The target is an antitoxin VbhA domain-containing protein from bacteria.

Target sequence: MPKTANGRVLERLLEPVSSSLNEEAARKLIGLRADRKAQARVEELARKCNEGELTPEERAEYETYVLAGDFIAILQAKARLLLSRRGQRA

Starting antibody Fv, numbered sequentially along each chain: VH: QVQLVQSGAEVKKPGASVKVSCKASGYVFNGHDINWMRQAPGQGLEWMGWIYARIGYPTYADKFQGRVTFTLDTSISTAYMELSRLRSDDTAVYYCARGKGIFSFSGYFKIWGQGTLVTVSS VL: DVVMTQSPLSLPVTLGQPASISCRSSQSFDPSTIPYSFHWYLQKPGQSPQLLIYEVSNRASGVPDRFSGSGSGTDFTLKISRVEAEDVGVYYCMQFLQVPATFGQGTKLEIK

Modelled complex:
């Protein structure tokens, strides 16, 4: 199954972390939510990005959120898989 | 205006492959999960998997593992689903959908494409 | 896989009357320790599904307040306080705590 080169690198670097998760940690990762102000800020930065309105400072801030999102998305995907395996144990 | 626009209907023979496109507009194509679902005629919805658009990280439902491939072309904000070794029971409307947005991966599908009918018949 | 079982599968309702749709999961979801990974979609005739309720009880943008969701454990409910003609369609519950995401069979709401 092909993945992009960036996705493959990030997944490989995170594998030691994801393979160490227990079920409690997996549930907490899946339940992560940005607080209301952070979510509103990310949405505003995304809108500005779409309109070409980001200042250099805002672009740096936005790219930090995007990078954090990449990291969390992979961990959450692994966490959901771990919980699926719980239902399959003999 | 945030939209997902899918490619047109396809008619295929058993054993062939199909590639459905899903073009995003009204937002920057990064940081959003693109999910793929299908719906056989008169039937319910079935999740096929997702790809995290920015980094191209796919996850496939076990049922489709080995037959489906999700890819991206970020230069034209387009996601693709390719299903191979088609059978008649692959006849369905195929949907792409995305979640809420960056940093809020929540496991629900907020924006849906219009659907692409794929008919597999001999 | 988590099996989501909806009841009823067919729901004829008189305009202006309440409606209730149940969804039961084959595994328990405890909101105090497990993320809210339970959602409802409406597919109107000839349309794509649209998000209706997310994370058990939150209405999606543009959804009227006559729609409400509740539940915990294995049992989840969608309620419509006063059914309108525009509510016709097929309602699906979905879980995405675990891979694969799974949908209920659908409940077709029709006006009598």
């Amino acid at each position: 199954m092909p993945k992009t080169a960036n996705g493959r690198v990030l997944e490989r670097l995170l594998e030691p972390v994801s393979s160490s998760l227990n079920e409690e940690a997996a549930r907490k990762l899946i339940g992560l939510r940005a607080d209301r102000k952070a979510q509103a800020r990310v949405e505003e930065l995304a809108r500005k990005c779409n309109e070409g309105e980001l200042t250099p400072e805002e672009r740096a801030e936005y790219e930090t959120y995007v990078l954090a999102g990449d990291f969390i998305a992979i961990l959450q995907a692994k966490a959901r898989l771990l919980l699926s395996r719980r239902g399959q144990r003999a | 205006q945030v939209q997902l626009v899918q490619s047109g209907a396809e008619v295929k023979k058993p054993g062939a492959s199909v590639k459905v496109s899903c073009k995003a507009s009204g937002y920057v194509f990064n940081g959003h999960d693109i999910n793929w679902m299908r719906q056989a005629p008169g039937q319910g919805l079935e999740w096929m998997g997702w790809i995290y658009a920015r980094i191209g990280y796919p996850t496939y439902a076990d049922k489709f593992q080995g037959r489906v491939t999700f890819t991206l072309d970020t230069s034209i904000s387009t996601a693709y689903m390719e299903l191979s070794r088609l059978r008649s029971d692959d006849t369905a409307v195929y949907y792409c959908a995305r979640g809420k947005g960056i940093f809020s991966f929540s496991g629900y599908f907020k924006i849906w494409g219009q659907g692409t009918l794929v008919t597999v018949s001999s | 896989d988590v099996v989501m079982t909806q009841s009823p599968l067919s729901l004829p309702v008189t305009l202006g009357q309440p409606a209730s749709i149940s969804c039961r999961s084959s595994q328990s979801f405890d909101p105090s320790t497990i993320p809210y990974s339970f959602h409802w979609y409406l597919q109107k005739p000839g349309q794509s599904p649209q998000l209706l309720i997310y994370e058990v009880s939150n209405r999606a943008s543009g959804v009227p307040d006559r729609f409400s969701g509740s539940g915990s454990g294995t049992d989840f409910t969608l309620k419509i306080s006063r059914v309108e003609a525009e509510d016709v369609g097929v309602y699906y519950c979905m879980q995405f705590l675990q891979v694969p995401a799974t949908f209920g069979q659908g409940t077709k709401l029709e006006i009598k």

All structures and binding outcomes here are computed predictions, not measurements.

The first design carries light F96→Y and ranks about level with the start. Either ring lies against target R80, and the backbone hydrogen bond to that arginine persists. The added hydroxyl finds no new partner, and the starting sequence remains the working design.

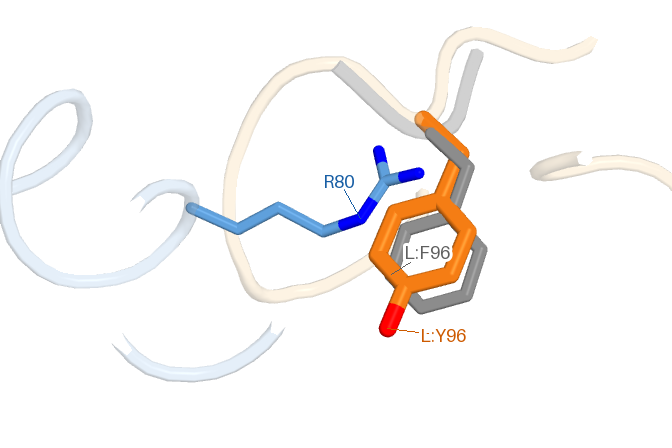
Light F96→Y beside target R80, with the old side chain gray, the new one orange and the target blue. These views use one predicted model apiece and draw its polar contacts as dashes; the text counts only contacts that most of the models share.

Heavy V28→T, in CDR-H1, leaves predicted binding essentially unchanged. Valine rests against target C49 and N50. Threonine keeps the backbone hydrogen bond to N50 and trades the packing for further hydrogen bonding there, apparently an even exchange. Valine stays.

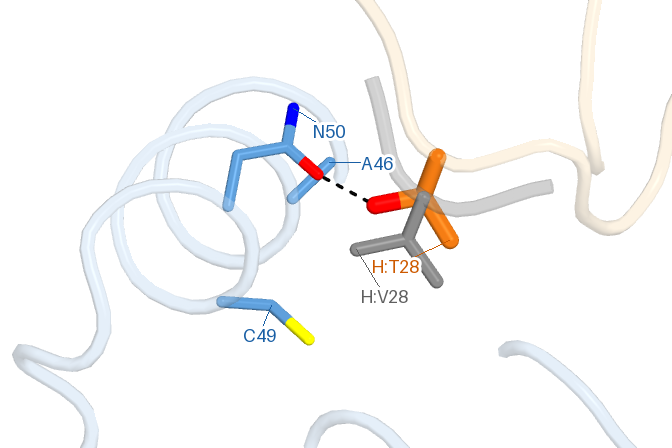
Heavy V28→T with target A46, C49 and N50.

Heavy R54→S / heavy I55→L / light L97→F is predicted to bind worse and is dropped. In the working design, heavy R54 forms a salt bridge with target D70, heavy I55 sits against D70 and I74, and light L97 meets target I30 and L83. Serine cannot supply that charge pair, a plausible cost, but the variant has no reliable pose and no substitution can be singled out.

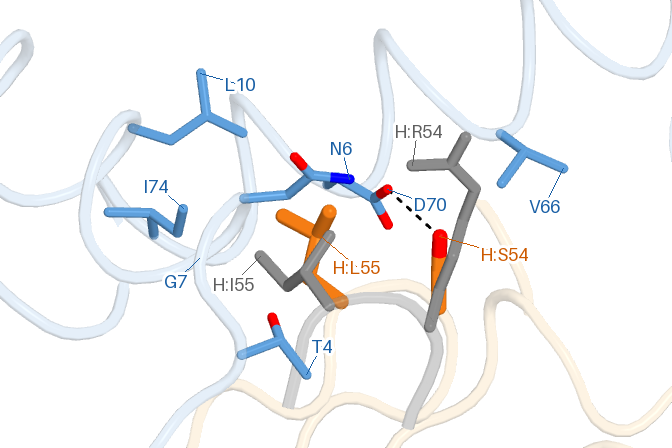
Heavy R54→S / I55→L with target residues including V66, D70 and I74.

With heavy N30→E, the modelled interaction gets weaker. Asparagine only grazes target Y62 and V66, and glutamate holds no stable contact. Nearby, heavy V28 leaves target C49 and N50 for A46, so the effect may be indirect. The substitution is discarded.

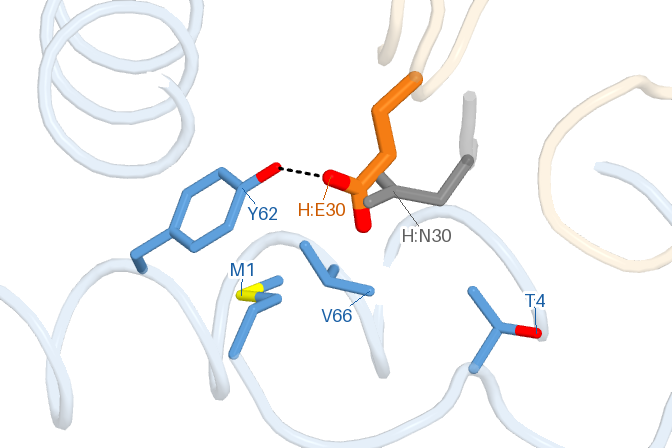
Heavy N30→E with target M1, T4, Y62 and V66.

Heavy Y57→V, in CDR-H2, ranks about the same. Tyrosine hydrogen-bonds to target E11 and leans on E11 and I74, whereas valine fits against G7 and E11. The hydrogen bond seems dispensable here, though the working design keeps tyrosine.

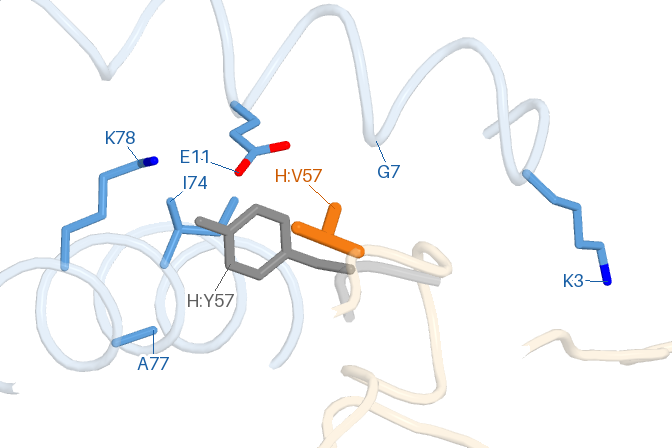
Heavy Y57→V with target residues including G7, E11 and I74.

Heavy Y27→Q makes no appreciable difference to the ranking. Glutamine settles against target N50, which tyrosine merely brushes, but the closer contact brings no predicted benefit and is not carried forward.

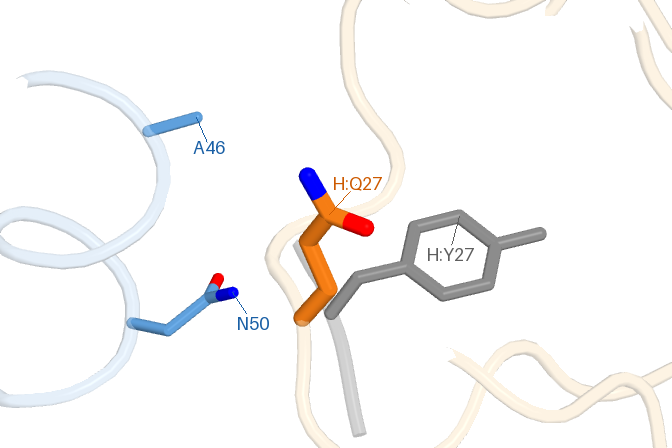
Heavy Y27→Q with target A46 and N50.

Heavy G31→L is predicted to improve binding. Glycine has no lasting contact, while leucine reaches V42 and E43 on a target helix, probably covering nonpolar surface on the valine and the glutamate's carbon stem. Heavy H32 also gains a hydrogen bond to target E43, heavy Y57 meets A77, and heavy V28 moves from C49 and N50 to A46. This becomes the working design.

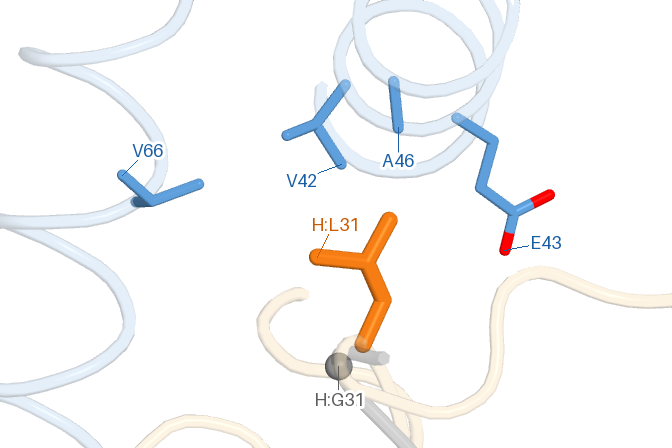
Heavy G31→L with target V42, E43, A46 and V66, the old binder laid onto the new pose.

Heavy G56→A / light F29→Y / light V99→A ranks level with the new working design. Heavy position 56 still only skims the target's N-terminus, and light position 29 has no stable contact either way. Light A99 gives up valine's contact with target L81 but makes backbone hydrogen bonds to R80 and S84. None of these is kept.

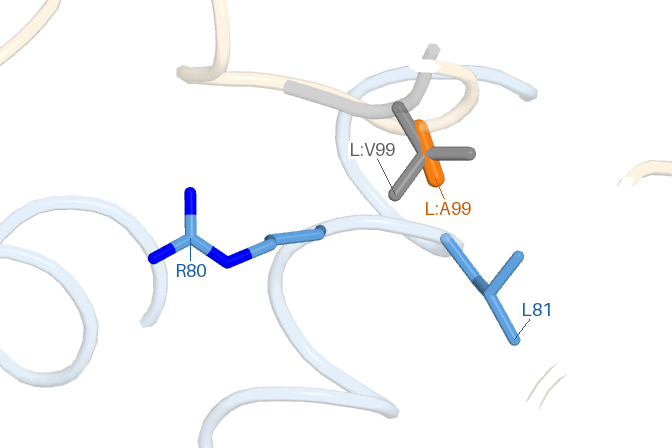
Light V99→A with target R80 and L81.

Heavy S104→G, in CDR-H3, is predicted to bind far worse. The serine's backbone hydrogen bond to target Q39 disappears, and glycine makes no stable contact. Heavy L31 and H32 also lose their hold on the target V42 and E43 patch. In this sequence context, a more flexible loop may unsettle its neighbours. The design is set aside.

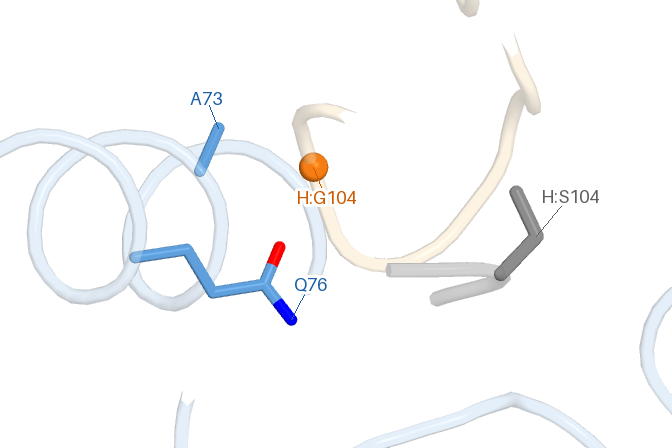
Heavy S104→G with target A73 and Q76, the old binder laid onto the new pose.

Light F96→Y, now alongside heavy L31, ranks lower. Its own contacts with target R80 are unchanged. Elsewhere, heavy W50 and Y57 let go of target A77, while light E55 gains a salt bridge to R33. These mixed changes give no clear cause, and phenylalanine stays.

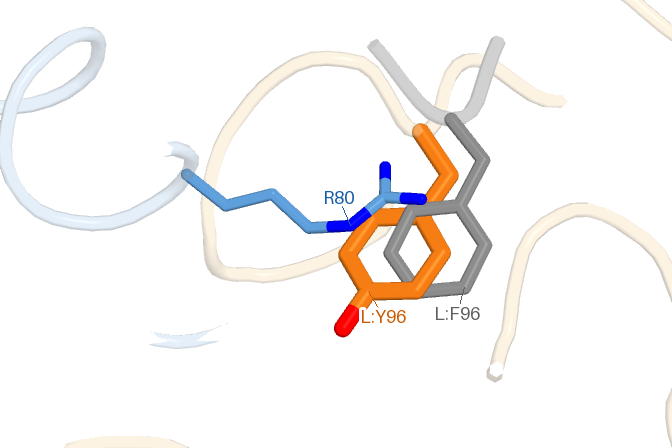
Light F96→Y with target R80.

With heavy H32→Y / G101→Y / S104→G, the modelled interaction gets stronger. Heavy Y32 hydrogen-bonds to target Q39 as well as to histidine's partner, E43. Heavy Y101 lies against target R33, where glycine only brushed Q39; an aromatic face generally suits arginine's long, flat-ended side chain. Heavy G104 loses serine's backbone bond to Q39, but heavy I102 now contacts target A34 and Q39.

The substitution that was so costly alone is thus tolerated in this company, perhaps because the tyrosines support a different loop arrangement. Individual credit cannot be assigned, and all three enter the working design.

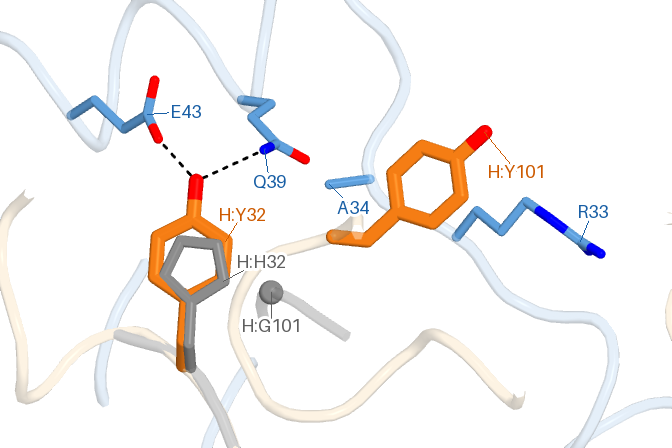
Heavy H32→Y / G101→Y with target R33, A34, Q39 and E43.

On this background, light F96→Y is predicted to impair binding and is not adopted. The ring and backbone engage target R80 as before, while heavy Y57 loses its hydrogen bond to E11. That bond seemed dispensable earlier, so the contacts leave the decline unexplained.

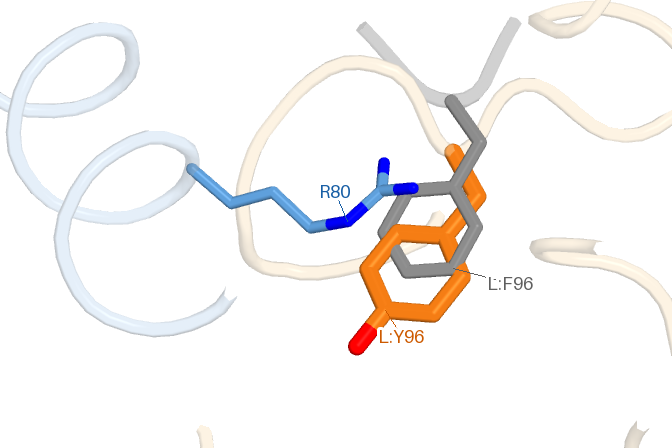
Light F96→Y next to target R80.

Heavy S106→P ranks far lower. Serine barely reaches target R80, and proline only skims R33 and R80, but the surroundings rearrange. Heavy Y32 loses target Q39, heavy Y101 loses R33, and heavy F103 shifts from V66 to A34, A68 and I72. Proline's constrained backbone may reshape CDR-H3. Serine is retained.

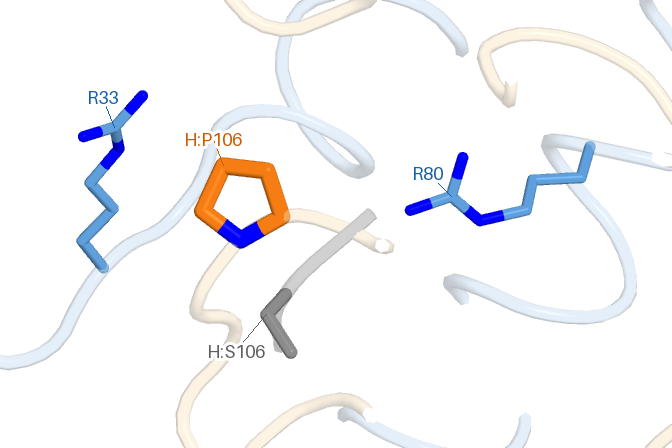
Heavy S106→P with target R33 and R80.

Predicted binding holds steady with heavy F105→P / light I34→D / light V99→A. Proline gives up the ring's packing against target R33, A34 and I72, leaving a faint touch on R33. Light D34 replaces packing against target R27 with a salt bridge, and light A99 sheds packing on R80 and L81 while gaining a backbone bond to S84. Gains and losses may cancel, and the working design is unchanged.

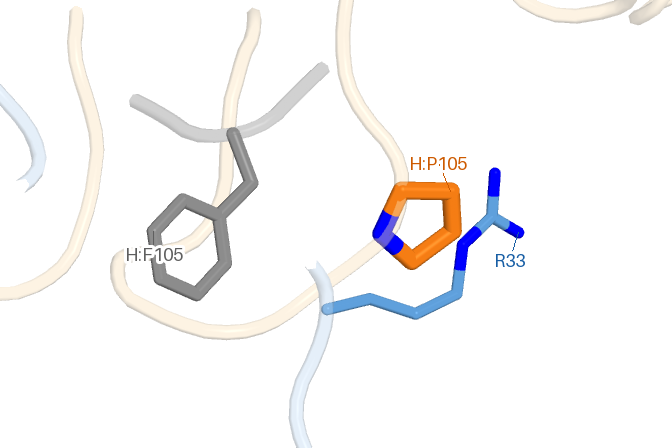
Heavy F105→P with target R33, the old binder laid onto the new pose.

Heavy S106→M is predicted to bind worse and is dropped. Despite its length, methionine adds only a glancing contact with target R33 to serine's with R80. Heavy I102 loses target A34, and heavy F103 loses V66. Together with the proline result, this suggests that serine matters through the shape of the loop.

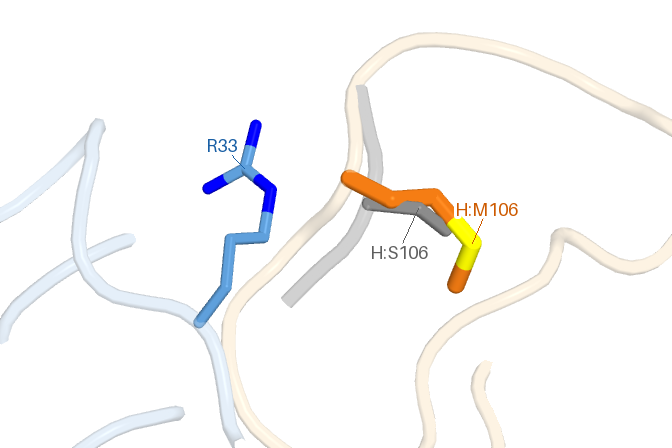
Heavy S106→M with target R33.

With heavy D33→T / light F96→Y / light V99→A, the modelled interaction gets much weaker. Heavy position 33 has no stable target contact before or after, light Y96 keeps target R80, and light A99 loses L81 and moves its backbone bond from R80 to S84. The pose shifts, separating heavy Y32, Y101 and I102 from target Q39, R33 and A34, respectively. The aspartate may support the loops from within, but it is not tested alone, and light Y96 already carries a cost. Nothing is kept.

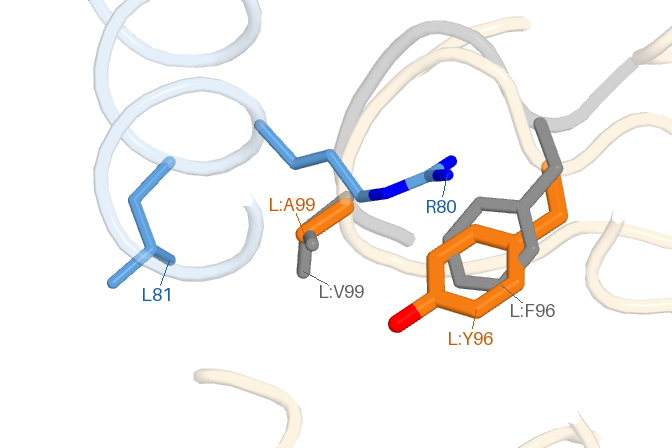
Light F96→Y / V99→A with target R80 and L81.

The best design overall carries heavy G31→L / H32→Y / G101→Y / S104→G. It ranks far higher than the start, with moderate confidence in its predicted interface.

Final sequence: VH: QVQLVQSGAEVKKPGASVKVSCKASGYVFNLYDINWMRQAPGQGLEWMGWIYARIGYPTYADKFQGRVTFTLDTSISTAYMELSRLRSDDTAVYYCARGKYIFGFSGYFKIWGQGTLVTVSS VL: DVVMTQSPLSLPVTLGQPASISCRSSQSFDPSTIPYSFHWYLQKPGQSPQLLIYEVSNRASGVPDRFSGSGSGTDFTLKISRVEAEDVGVYYCMQFLQVPATFGQGTKLEIK

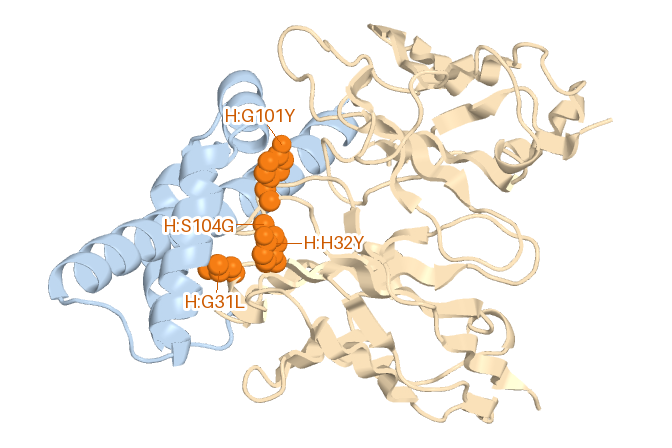
The final complex, with the target pale blue, the binder pale orange and the side chains that differ from the start as orange spheres.

Against this target, the predictions favor fuller coverage of the stretch from R33 to A46. The clearest single gain is a nonpolar leucine at heavy 31, against target V42 and E43. A hydrogen-bonding tyrosine at heavy 32, an aromatic ring at heavy 101 and glycine at heavy 104 are favored as a set. Beside them, hydrophobic heavy I102, F103 and F105 cover target A34, V42, V66 and I72, although F105 can be replaced in one combination without net loss.

The rest of the modelled interface relies on inherited residues, mostly untested singly. Heavy R54 offers a positive charge to target D70, with aromatic or aliphatic heavy W50, Y52, I55 and Y57 along the helix from D70 to R80. Light residues 96 to 99 hold target R80 to S84 through packing and backbone hydrogen bonds, and the negative light E55 pairs with target R33.

The predictions disfavor glutamate at heavy 30, proline or methionine in place of the small serine at heavy 106, glycine at heavy 104 on its own, and tyrosine at light 96 once heavy L31 is present. Heavy D33, R54 and I55 and light L97 are safer kept, though that evidence comes only from combined substitutions. Closer or more polar contact with target N50 brings no predicted gain.